The target is a Fic family protein from Bacteroides, possibly just one domain of it: MVEKEHLSTTQVENLIAVIGENTYSVTEMMEKLQLNNRRYFTKEYLKIAVTEGQVEPIYPESPNHPRQKYRLTDKGKGLLQ

The starting binder is a nanobody, numbered sequentially along its chain: QVQLVETGGGLVQAGGSLRLSCVASGGTSSIFNMGWFRQAPGKERDFVAGIFWRSGATYYQDSVKGRFTISRDNAKNTVYLQMNSLKPEDTAVYYCKAKVFVSSTGLDLYDVWGRGTLVTVSS

Folding the sequences together gives this model.
Amino acid sequence: MVEKEHLSTTQVENLIAVIGENTYSVTEMMEKLQLNNRRYFTKEYLKIAVTEGQVEPIYPESPNHPRQKYRLTDKGKGLLQ
Amino acid sequence: QVQLVETGGGLVQAGGSLRLSCVASGGTSSIFNMGWFRQAPGKERDFVAGIFWRSGATYYQDSVKGRFTISRDNAKNTVYLQMNSLKPEDTAVYYCKAKVFVSSTGLDLYDVWGRGTLVTVSS
């Protein structure tokens, strides 16, 4: 049995659960996860969830948009239901 | 195959509390998450609360946040829904649901449902 066959890490599971049906900035997500280190959050949570197609930015054409926020994709929402 | 049995439903006055239990049996190592849905008369079945089996992370529909708490007892393969500050709008049949892996090598999930337990909240 290969443990790596699971859909997401526990960090990504926590992120998906925190976002739910909401749309949050990086700061808001980090606050709800009680994380202080933005680089760590981006690497271990956000970038993985976006790459796996579970989380998406609301301004996908402007990655560095100053008011960027994130929400669950349909794939991400499916994991909650 | 995974089987789910709910208990704990009943009649309660508004403002009261109930605790629902859902016991999972058969193939429980394959469970991805578990949760609760509810269906009021004449309405669609709606999500209430869920928990990831591995991480224990919980998530809730907004209308129940702060009033309902989902938890698990890994040793008993049991998920609980503690319902506090109950309102007549919470009256529904409550269903336990699990998402379960089809096989150990795939990523496909299928749903398993319990039979439901009736919760009636009187005004």

The target's site combines an N-terminal loop (Val2 and Lys4 to Thr9), a helix bearing Thr10, Glu13, Asn14, Ile16 and Ala17, and the C-terminal residues Gly78 to Gln81. All structures and binding effects here come from prediction, and none was measured in a laboratory. Every mutation is in the binder, and each design is made from and compared with the best so far, called the template.

What happens with p.Phe52Val in CDR2 and p.Lys99Ser in CDR3?

The design ranks lower. In the template, Phe52 lies against target Glu13 and Leu80, while Lys99 hydrogen-bonds to the backbone of target Gln81. The variant cannot be placed reliably, perhaps because the shorter side chains fall short of these partners.

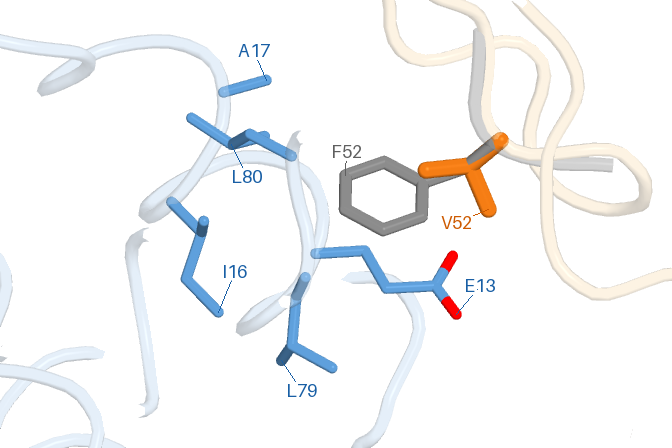
The p.Phe52Val mutation overlaid on the template's pose near target Glu13 and Leu80, with the old side chain gray, the new one orange and target residues blue. Only one of the repeated predictions is pictured each time, with dashes for its possible hydrogen bonds; the discussion ignores those that don't recur across predictions.

How do p.Phe52Asn and p.Tyr59Ile, both in CDR2, fare?

Predicted affinity decreases. Both original rings touch target Leu80, and without them the binding position is uncertain. A small amide and a branched aliphatic group probably cover this leucine less well.

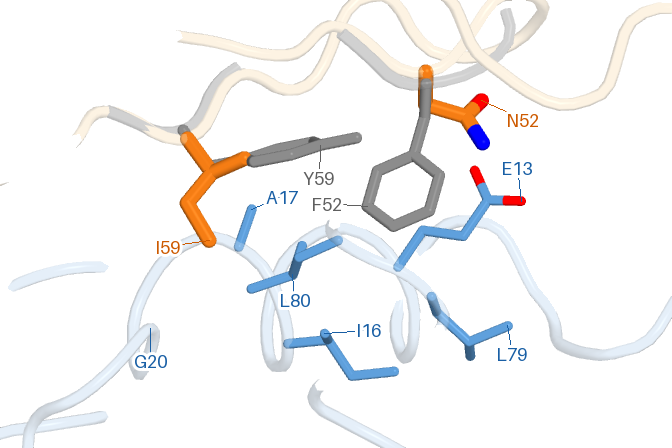
The p.Phe52Asn and p.Tyr59Ile mutations overlaid on the template's pose near target Glu13 and Leu80.

What do p.Phe32Tyr in CDR1 and p.Phe101Tyr in CDR3 do?

They are predicted to improve binding, and this design becomes the template. Residue 32 keeps its contact with target Leu79 but gives up target Leu7. Tyr101 now meets that leucine, whereas Phe101 had no consistent partner. Each mutation adds a hydroxyl while preserving the ring, and either could account for the gain.

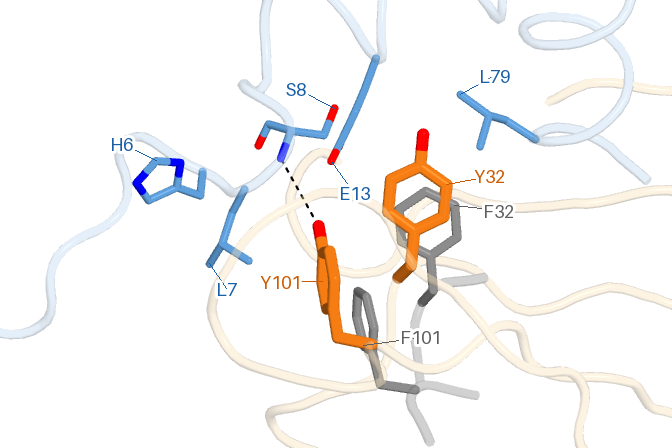
The p.Phe32Tyr and p.Phe101Tyr mutations with target Leu7 and Leu79.

What about p.Ala57Ser in CDR2 with p.Lys99Arg in CDR3?

This is a poorer predicted binder. Ala57 rests against target Asn14, and in this template Lys99 touches target Leu79 and Gln81 and hydrogen-bonds to the Gly78 backbone. No dependable arrangement emerges for the variant, so the added hydroxyl or the broader charged group may fit badly.

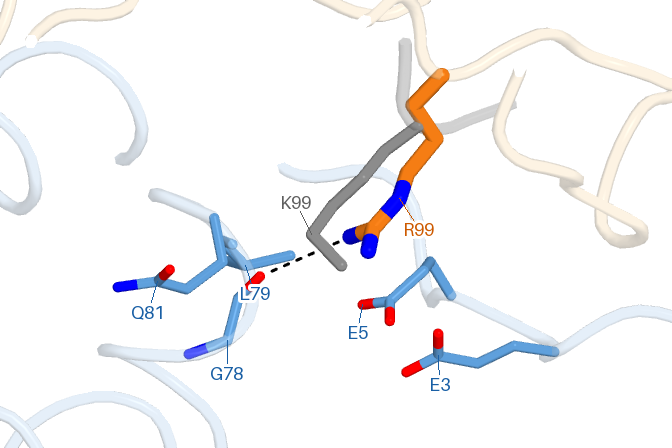
The p.Lys99Arg mutation near target Gly78, Leu79 and Gln81.

Where do p.Phe52Leu in CDR2 and p.Gly106Ile in CDR3 leave the binder?

It comes out far behind in the prediction, with its placement unresolved. Leucine is hydrophobic but lacks the flat face that Phe52 presents to target Glu13 and Leu80. Gly106 only grazes target His6, and isoleucine there could restrict the loop.

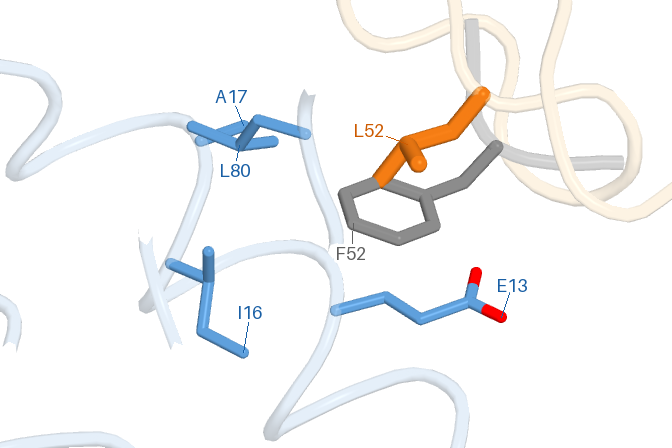
The p.Phe52Leu mutation near target Glu13 and Leu80.

How does CDR2 respond to p.Ser55Val and p.Thr58Arg?

Predicted affinity decreases sharply, and the model settles on no clear complex. Ser55 touches target Thr10 and hydrogen-bonds to Glu13, while Thr58 only brushes target Ala17. Valine's branching may crowd the helix, though the long, charged arginine could also be responsible.

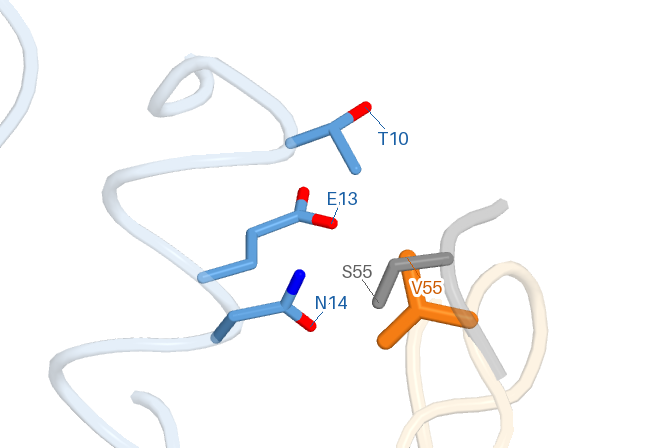
The p.Ser55Val mutation near target Thr10, Glu13 and Asn14.

What comes of p.Met34Val in CDR1 and p.Tyr110Ala in CDR3?

The design ranks higher and takes over as the template. Neither position consistently touches the target before or after, so contacts do not explain the gain. The smaller side chains might change how the loops settle.

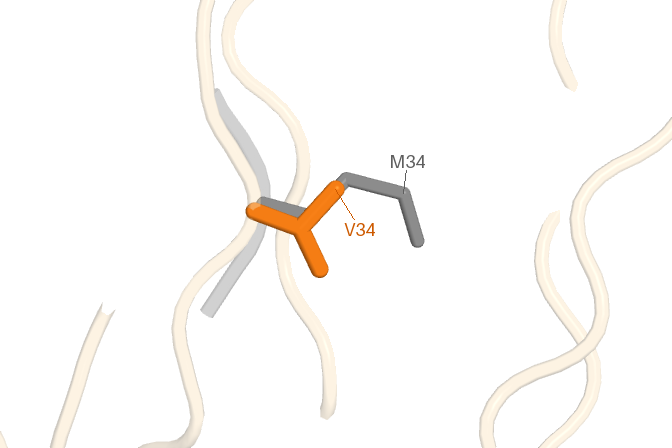
The p.Met34Val mutation, with no target residue close enough to be drawn.

What is the effect of p.Gly106Tyr and p.Leu107Thr in CDR3?

The ranking is essentially unchanged, and the template stays. Tyr106 lies along target Lys4, Glu5 and His6, where glycine only skimmed His6 and Leu7. Thr107 loses leucine's contact with target Ser8 and just grazes Leu7. Although binder Tyr32, Arg54 and Leu109 also gain contacts, the gains and losses seem to cancel.

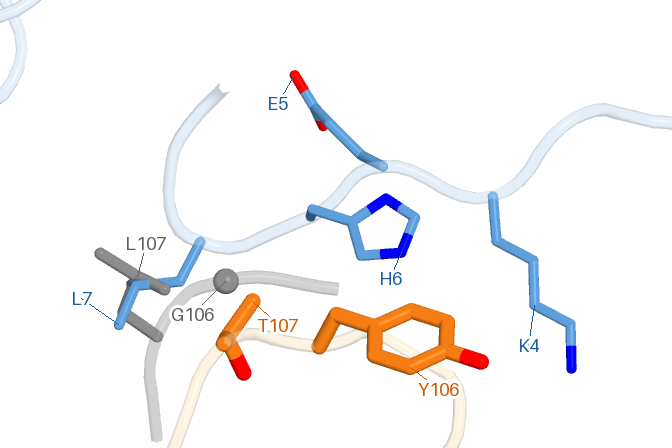
The p.Gly106Tyr and p.Leu107Thr mutations by target Lys4 to Leu7, with the old binder overlaid on the new pose.

How do p.Ser55Gly in CDR2 and p.Ser104Ile in CDR3 compare?

They come out ahead in the prediction and are carried forward. Glycine gives up serine's hydrogen bonds to target Glu13, while Ile104 makes a faint new contact with target Lys4. Binder Arg54 gains a hydrogen bond to target His6, and binder Tyr32 reaches target Leu7. Glycine may let CDR2 adjust, but its contribution cannot be separated from isoleucine's.

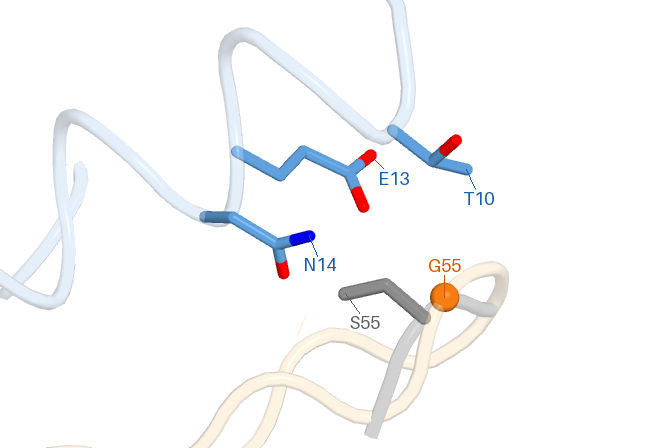
The p.Ser55Gly mutation near target Thr10, Glu13 and Asn14.

What follows from p.Tyr32Gln in CDR1 and p.Tyr101Lys in CDR3?

The result is a much poorer predicted binder. Tyr32 spans target Leu7 and Leu79, but glutamine only brushes Leu79. Tyr101 lies against target Lys4, His6 and Leu7 and hydrogen-bonds to the Leu7 backbone, whereas lysine holds none of these. Flexible polar chains appear to be weak substitutes for rings beside these leucines, despite new contacts elsewhere.

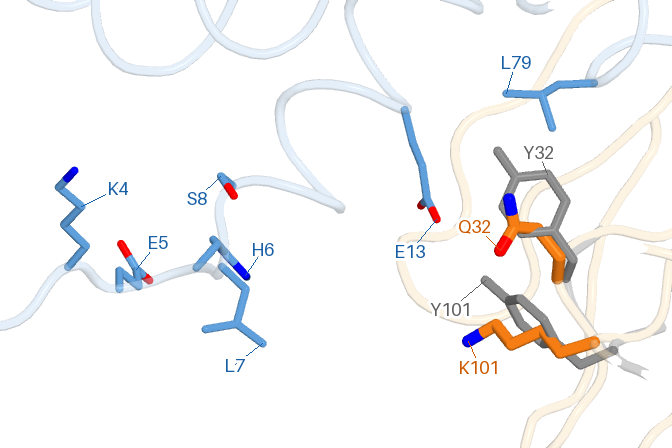
The p.Tyr32Gln and p.Tyr101Lys mutations with target Lys4, His6, Leu7 and Leu79.

And p.Tyr101Phe with p.Leu109Phe, both in CDR3?

The pair is predicted to impair binding greatly. Phe101 still touches target Leu7 but loses the backbone hydrogen bond and the contacts with Lys4 and His6. Phe109 leaves target Leu7 and only grazes Leu79, and binder Tyr32 loses Leu7 too. This suggests a role for the Tyr101 hydroxyl, although the bulkier residue 109 may share the blame.

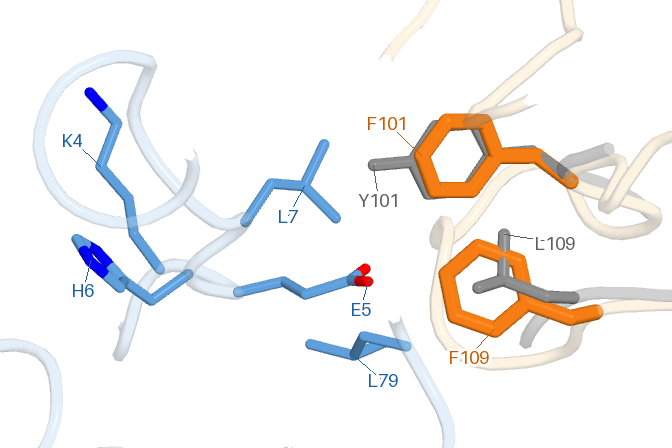
The p.Tyr101Phe and p.Leu109Phe mutations with target Lys4, His6, Leu7 and Leu79.

How does p.Phe52Leu in CDR2 fare alongside p.Leu109Gln in CDR3?

The design ranks far lower, and its position on the target is unclear. It removes the ring beside target Glu13 and Leu80 and puts a polar amide where Leu109 meets target Leu7, plausibly weakening two hydrophobic contacts at once.

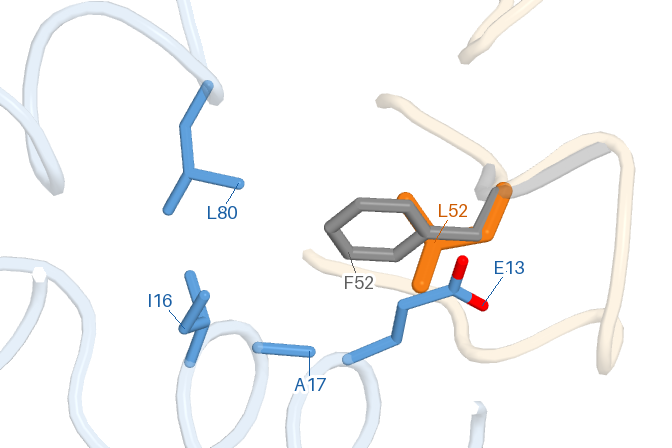
The p.Phe52Leu mutation overlaid on the template's pose near target Glu13 and Leu80.

What do p.Gly55Asn in CDR2 and p.Tyr101Glu in CDR3 bring?

Predicted affinity decreases steeply, leaving no trustworthy model of the complex. Asparagine adds bulk where glycine skims target Thr10 and Glu13. Glutamate replaces the ring that lies along target Lys4, His6 and Leu7, and its charge probably suits the leucine poorly.

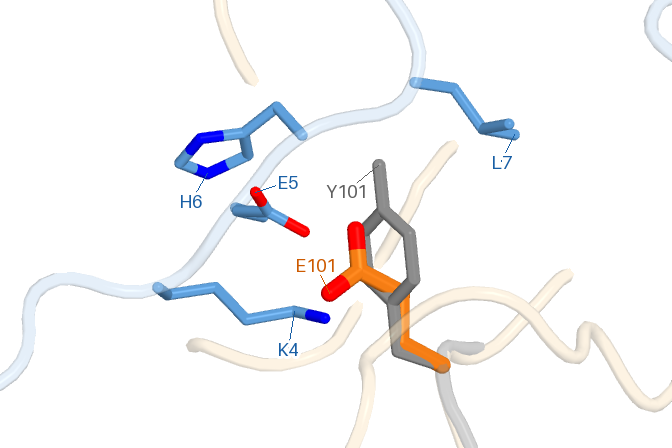
The p.Tyr101Glu mutation overlaid on the template's pose near target Lys4 to Leu7.

What if p.Phe52Val in CDR2 is paired with p.Leu109Val in CDR3?

The design falls far behind in the prediction. Val52 keeps target Glu13 but loses Leu80, and Val109 trades target Leu7 for slight contact with Leu79. The binder shifts, so that its Tyr32 and Tyr101 meet target Glu13 and its Arg54 leaves target His6. The valines seem too short to maintain the earlier fit.

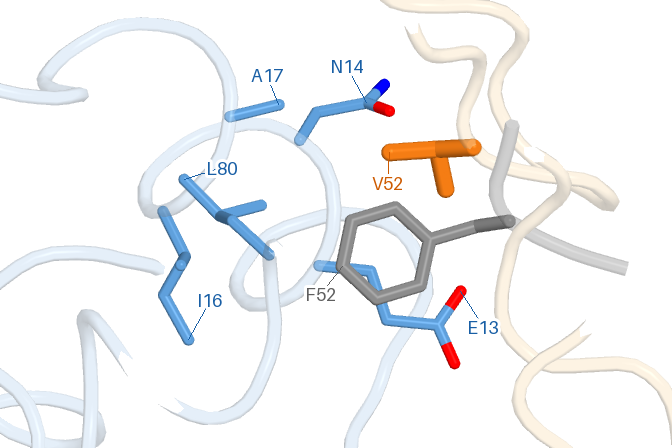
The p.Phe52Val mutation with target Glu13, Ala17 and Leu80.

What happens on making p.Ala57Gly in CDR2 and p.Leu107Ala in CDR3?

Predicted binding is severely impaired. Without alanine's methyl group, residue 57 hardly reaches target Asn14. Leu107 covers target Glu5, His6 and Leu7 in this template, but alanine only brushes Leu7. Lost surface contact at either position is a likely cause.

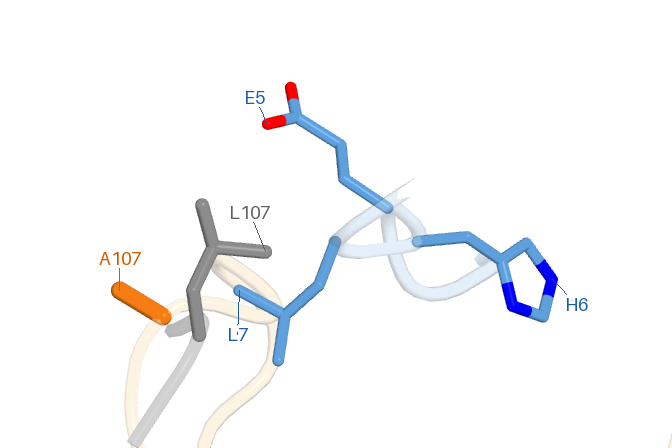
The p.Leu107Ala mutation beside target Glu5, His6 and Leu7.

Where do p.Thr58Leu in CDR2 and p.Ser103Glu in CDR3 place the design?

It is a better predicted binder and becomes the template. Residue 58 still only grazes target Ala17, and residue 103 keeps its backbone hydrogen bond to target Lys4. Binder Ile104 now rests more fully against that lysine. Glutamate might complement its positive charge, but no salt bridge appears, so the cause remains uncertain.

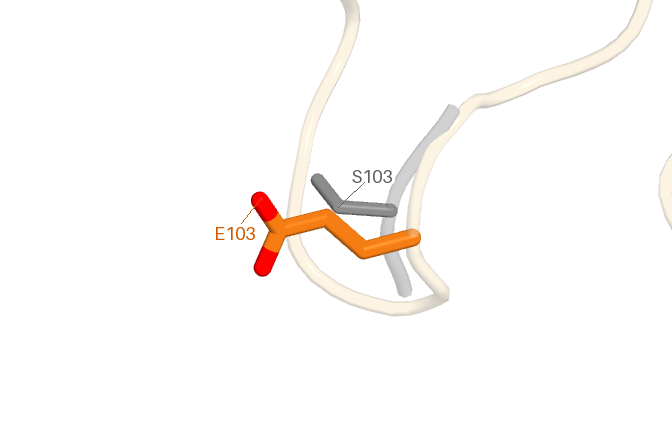
The p.Ser103Glu mutation, with no target residue close enough to be drawn.

What results from p.Ala57Ser in CDR2 with p.Glu103Ser in CDR3?

The design ranks much lower. Ser57 hydrogen-bonds to target Asn14, where alanine simply rested against it. However, residue 103 and binder Ile104 both lose their backbone hydrogen bonds to target Lys4, and Ile104 loses its packing there. The new bond apparently cannot compensate. Since an earlier template held Lys4 with Ser103, that reversion alone may not explain the drop.

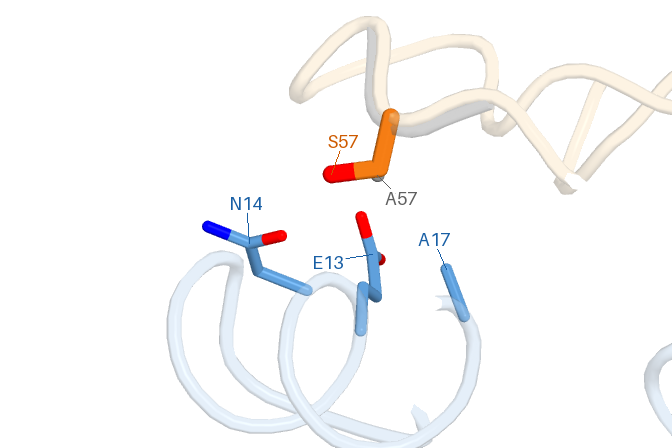
The p.Ala57Ser mutation with target Glu13, Asn14 and Ala17.

How do p.Gly55Arg in CDR2 and p.Leu107Trp in CDR3 turn out?

Predicted affinity decreases greatly, and the binder has no well-defined position. Arginine might be expected to pair with target Glu13, but it could crowd the spot where glycine skims that residue and Thr10. Tryptophan may likewise overfill leucine's place along target Glu5, His6 and Leu7.

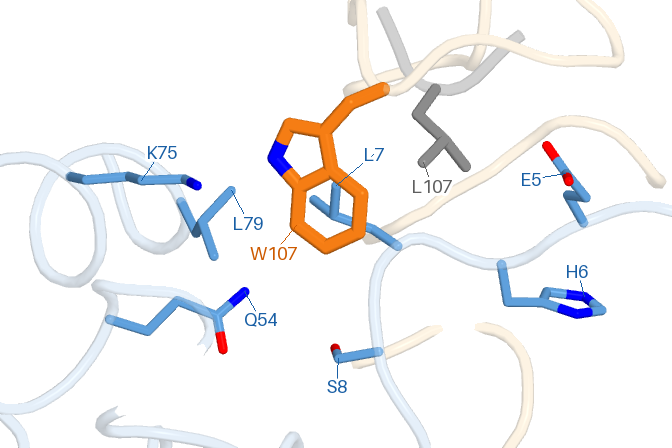
The p.Leu107Trp mutation overlaid on the template's pose near target Glu5, His6 and Leu7.

The best design carries p.Phe32Tyr, p.Met34Val, p.Ser55Gly, p.Thr58Leu, p.Phe101Tyr, p.Ser103Glu, p.Ser104Ile and p.Tyr110Ala. It ranks far higher than the start and has a confidently predicted interface.

Its sequence is: QVQLVETGGGLVQAGGSLRLSCVASGGTSSIYNVGWFRQAPGKERDFVAGIFWRGGALYYQDSVKGRFTISRDNAKNTVYLQMNSLKPEDTAVYYCKAKVYVEITGLDLADVWGRGTLVTVSS

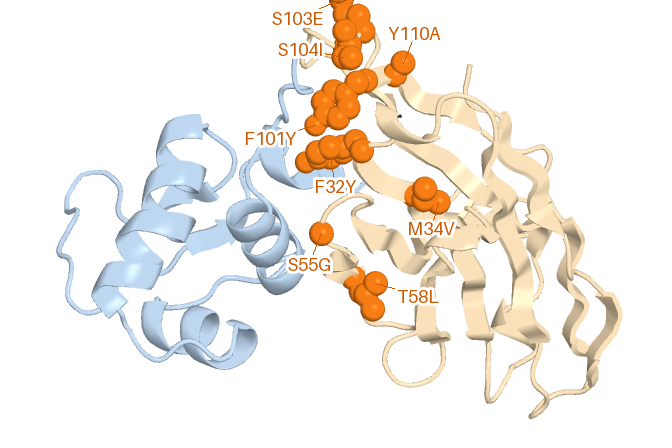
The whole final complex, with the target pale blue, the binder pale orange and side chains that differ from the start as orange spheres.

What does this target want from a binder?

The predictions favor aromatic rings against its leucines: binder Tyr32 on target Leu7 and Leu79, binder Phe52 and Tyr59 on target Leu80 and Ala17, and binder Tyr101 on target Leu7, where it also hydrogen-bonds to the backbone. CDR3 follows the target's N-terminal loop, with backbone hydrogen bonds from residues 103, 104 and 106 to target Lys4, and a medium-sized hydrophobic Leu107 along target Glu5 to Leu7.

Beside the target helix, the predictions favor the small binder residues Gly55 and Ala57. Binder Arg54 forms a salt bridge with target Glu13 and hydrogen bonds to His6 and the Ser8 backbone. At the target's C-terminus, binder Asn33 and Lys97 hydrogen-bond to the backbone, while binder Lys99 and Phe37 touch target Leu79 and Gln81 respectively.

Because mutations come in pairs, individual effects remain inferences. Even so, the predictions argue against replacing Phe52, Tyr101 or Leu109, adding bulk at position 55, changing Ala57 or Lys99, and swapping Leu107 for something much smaller or larger.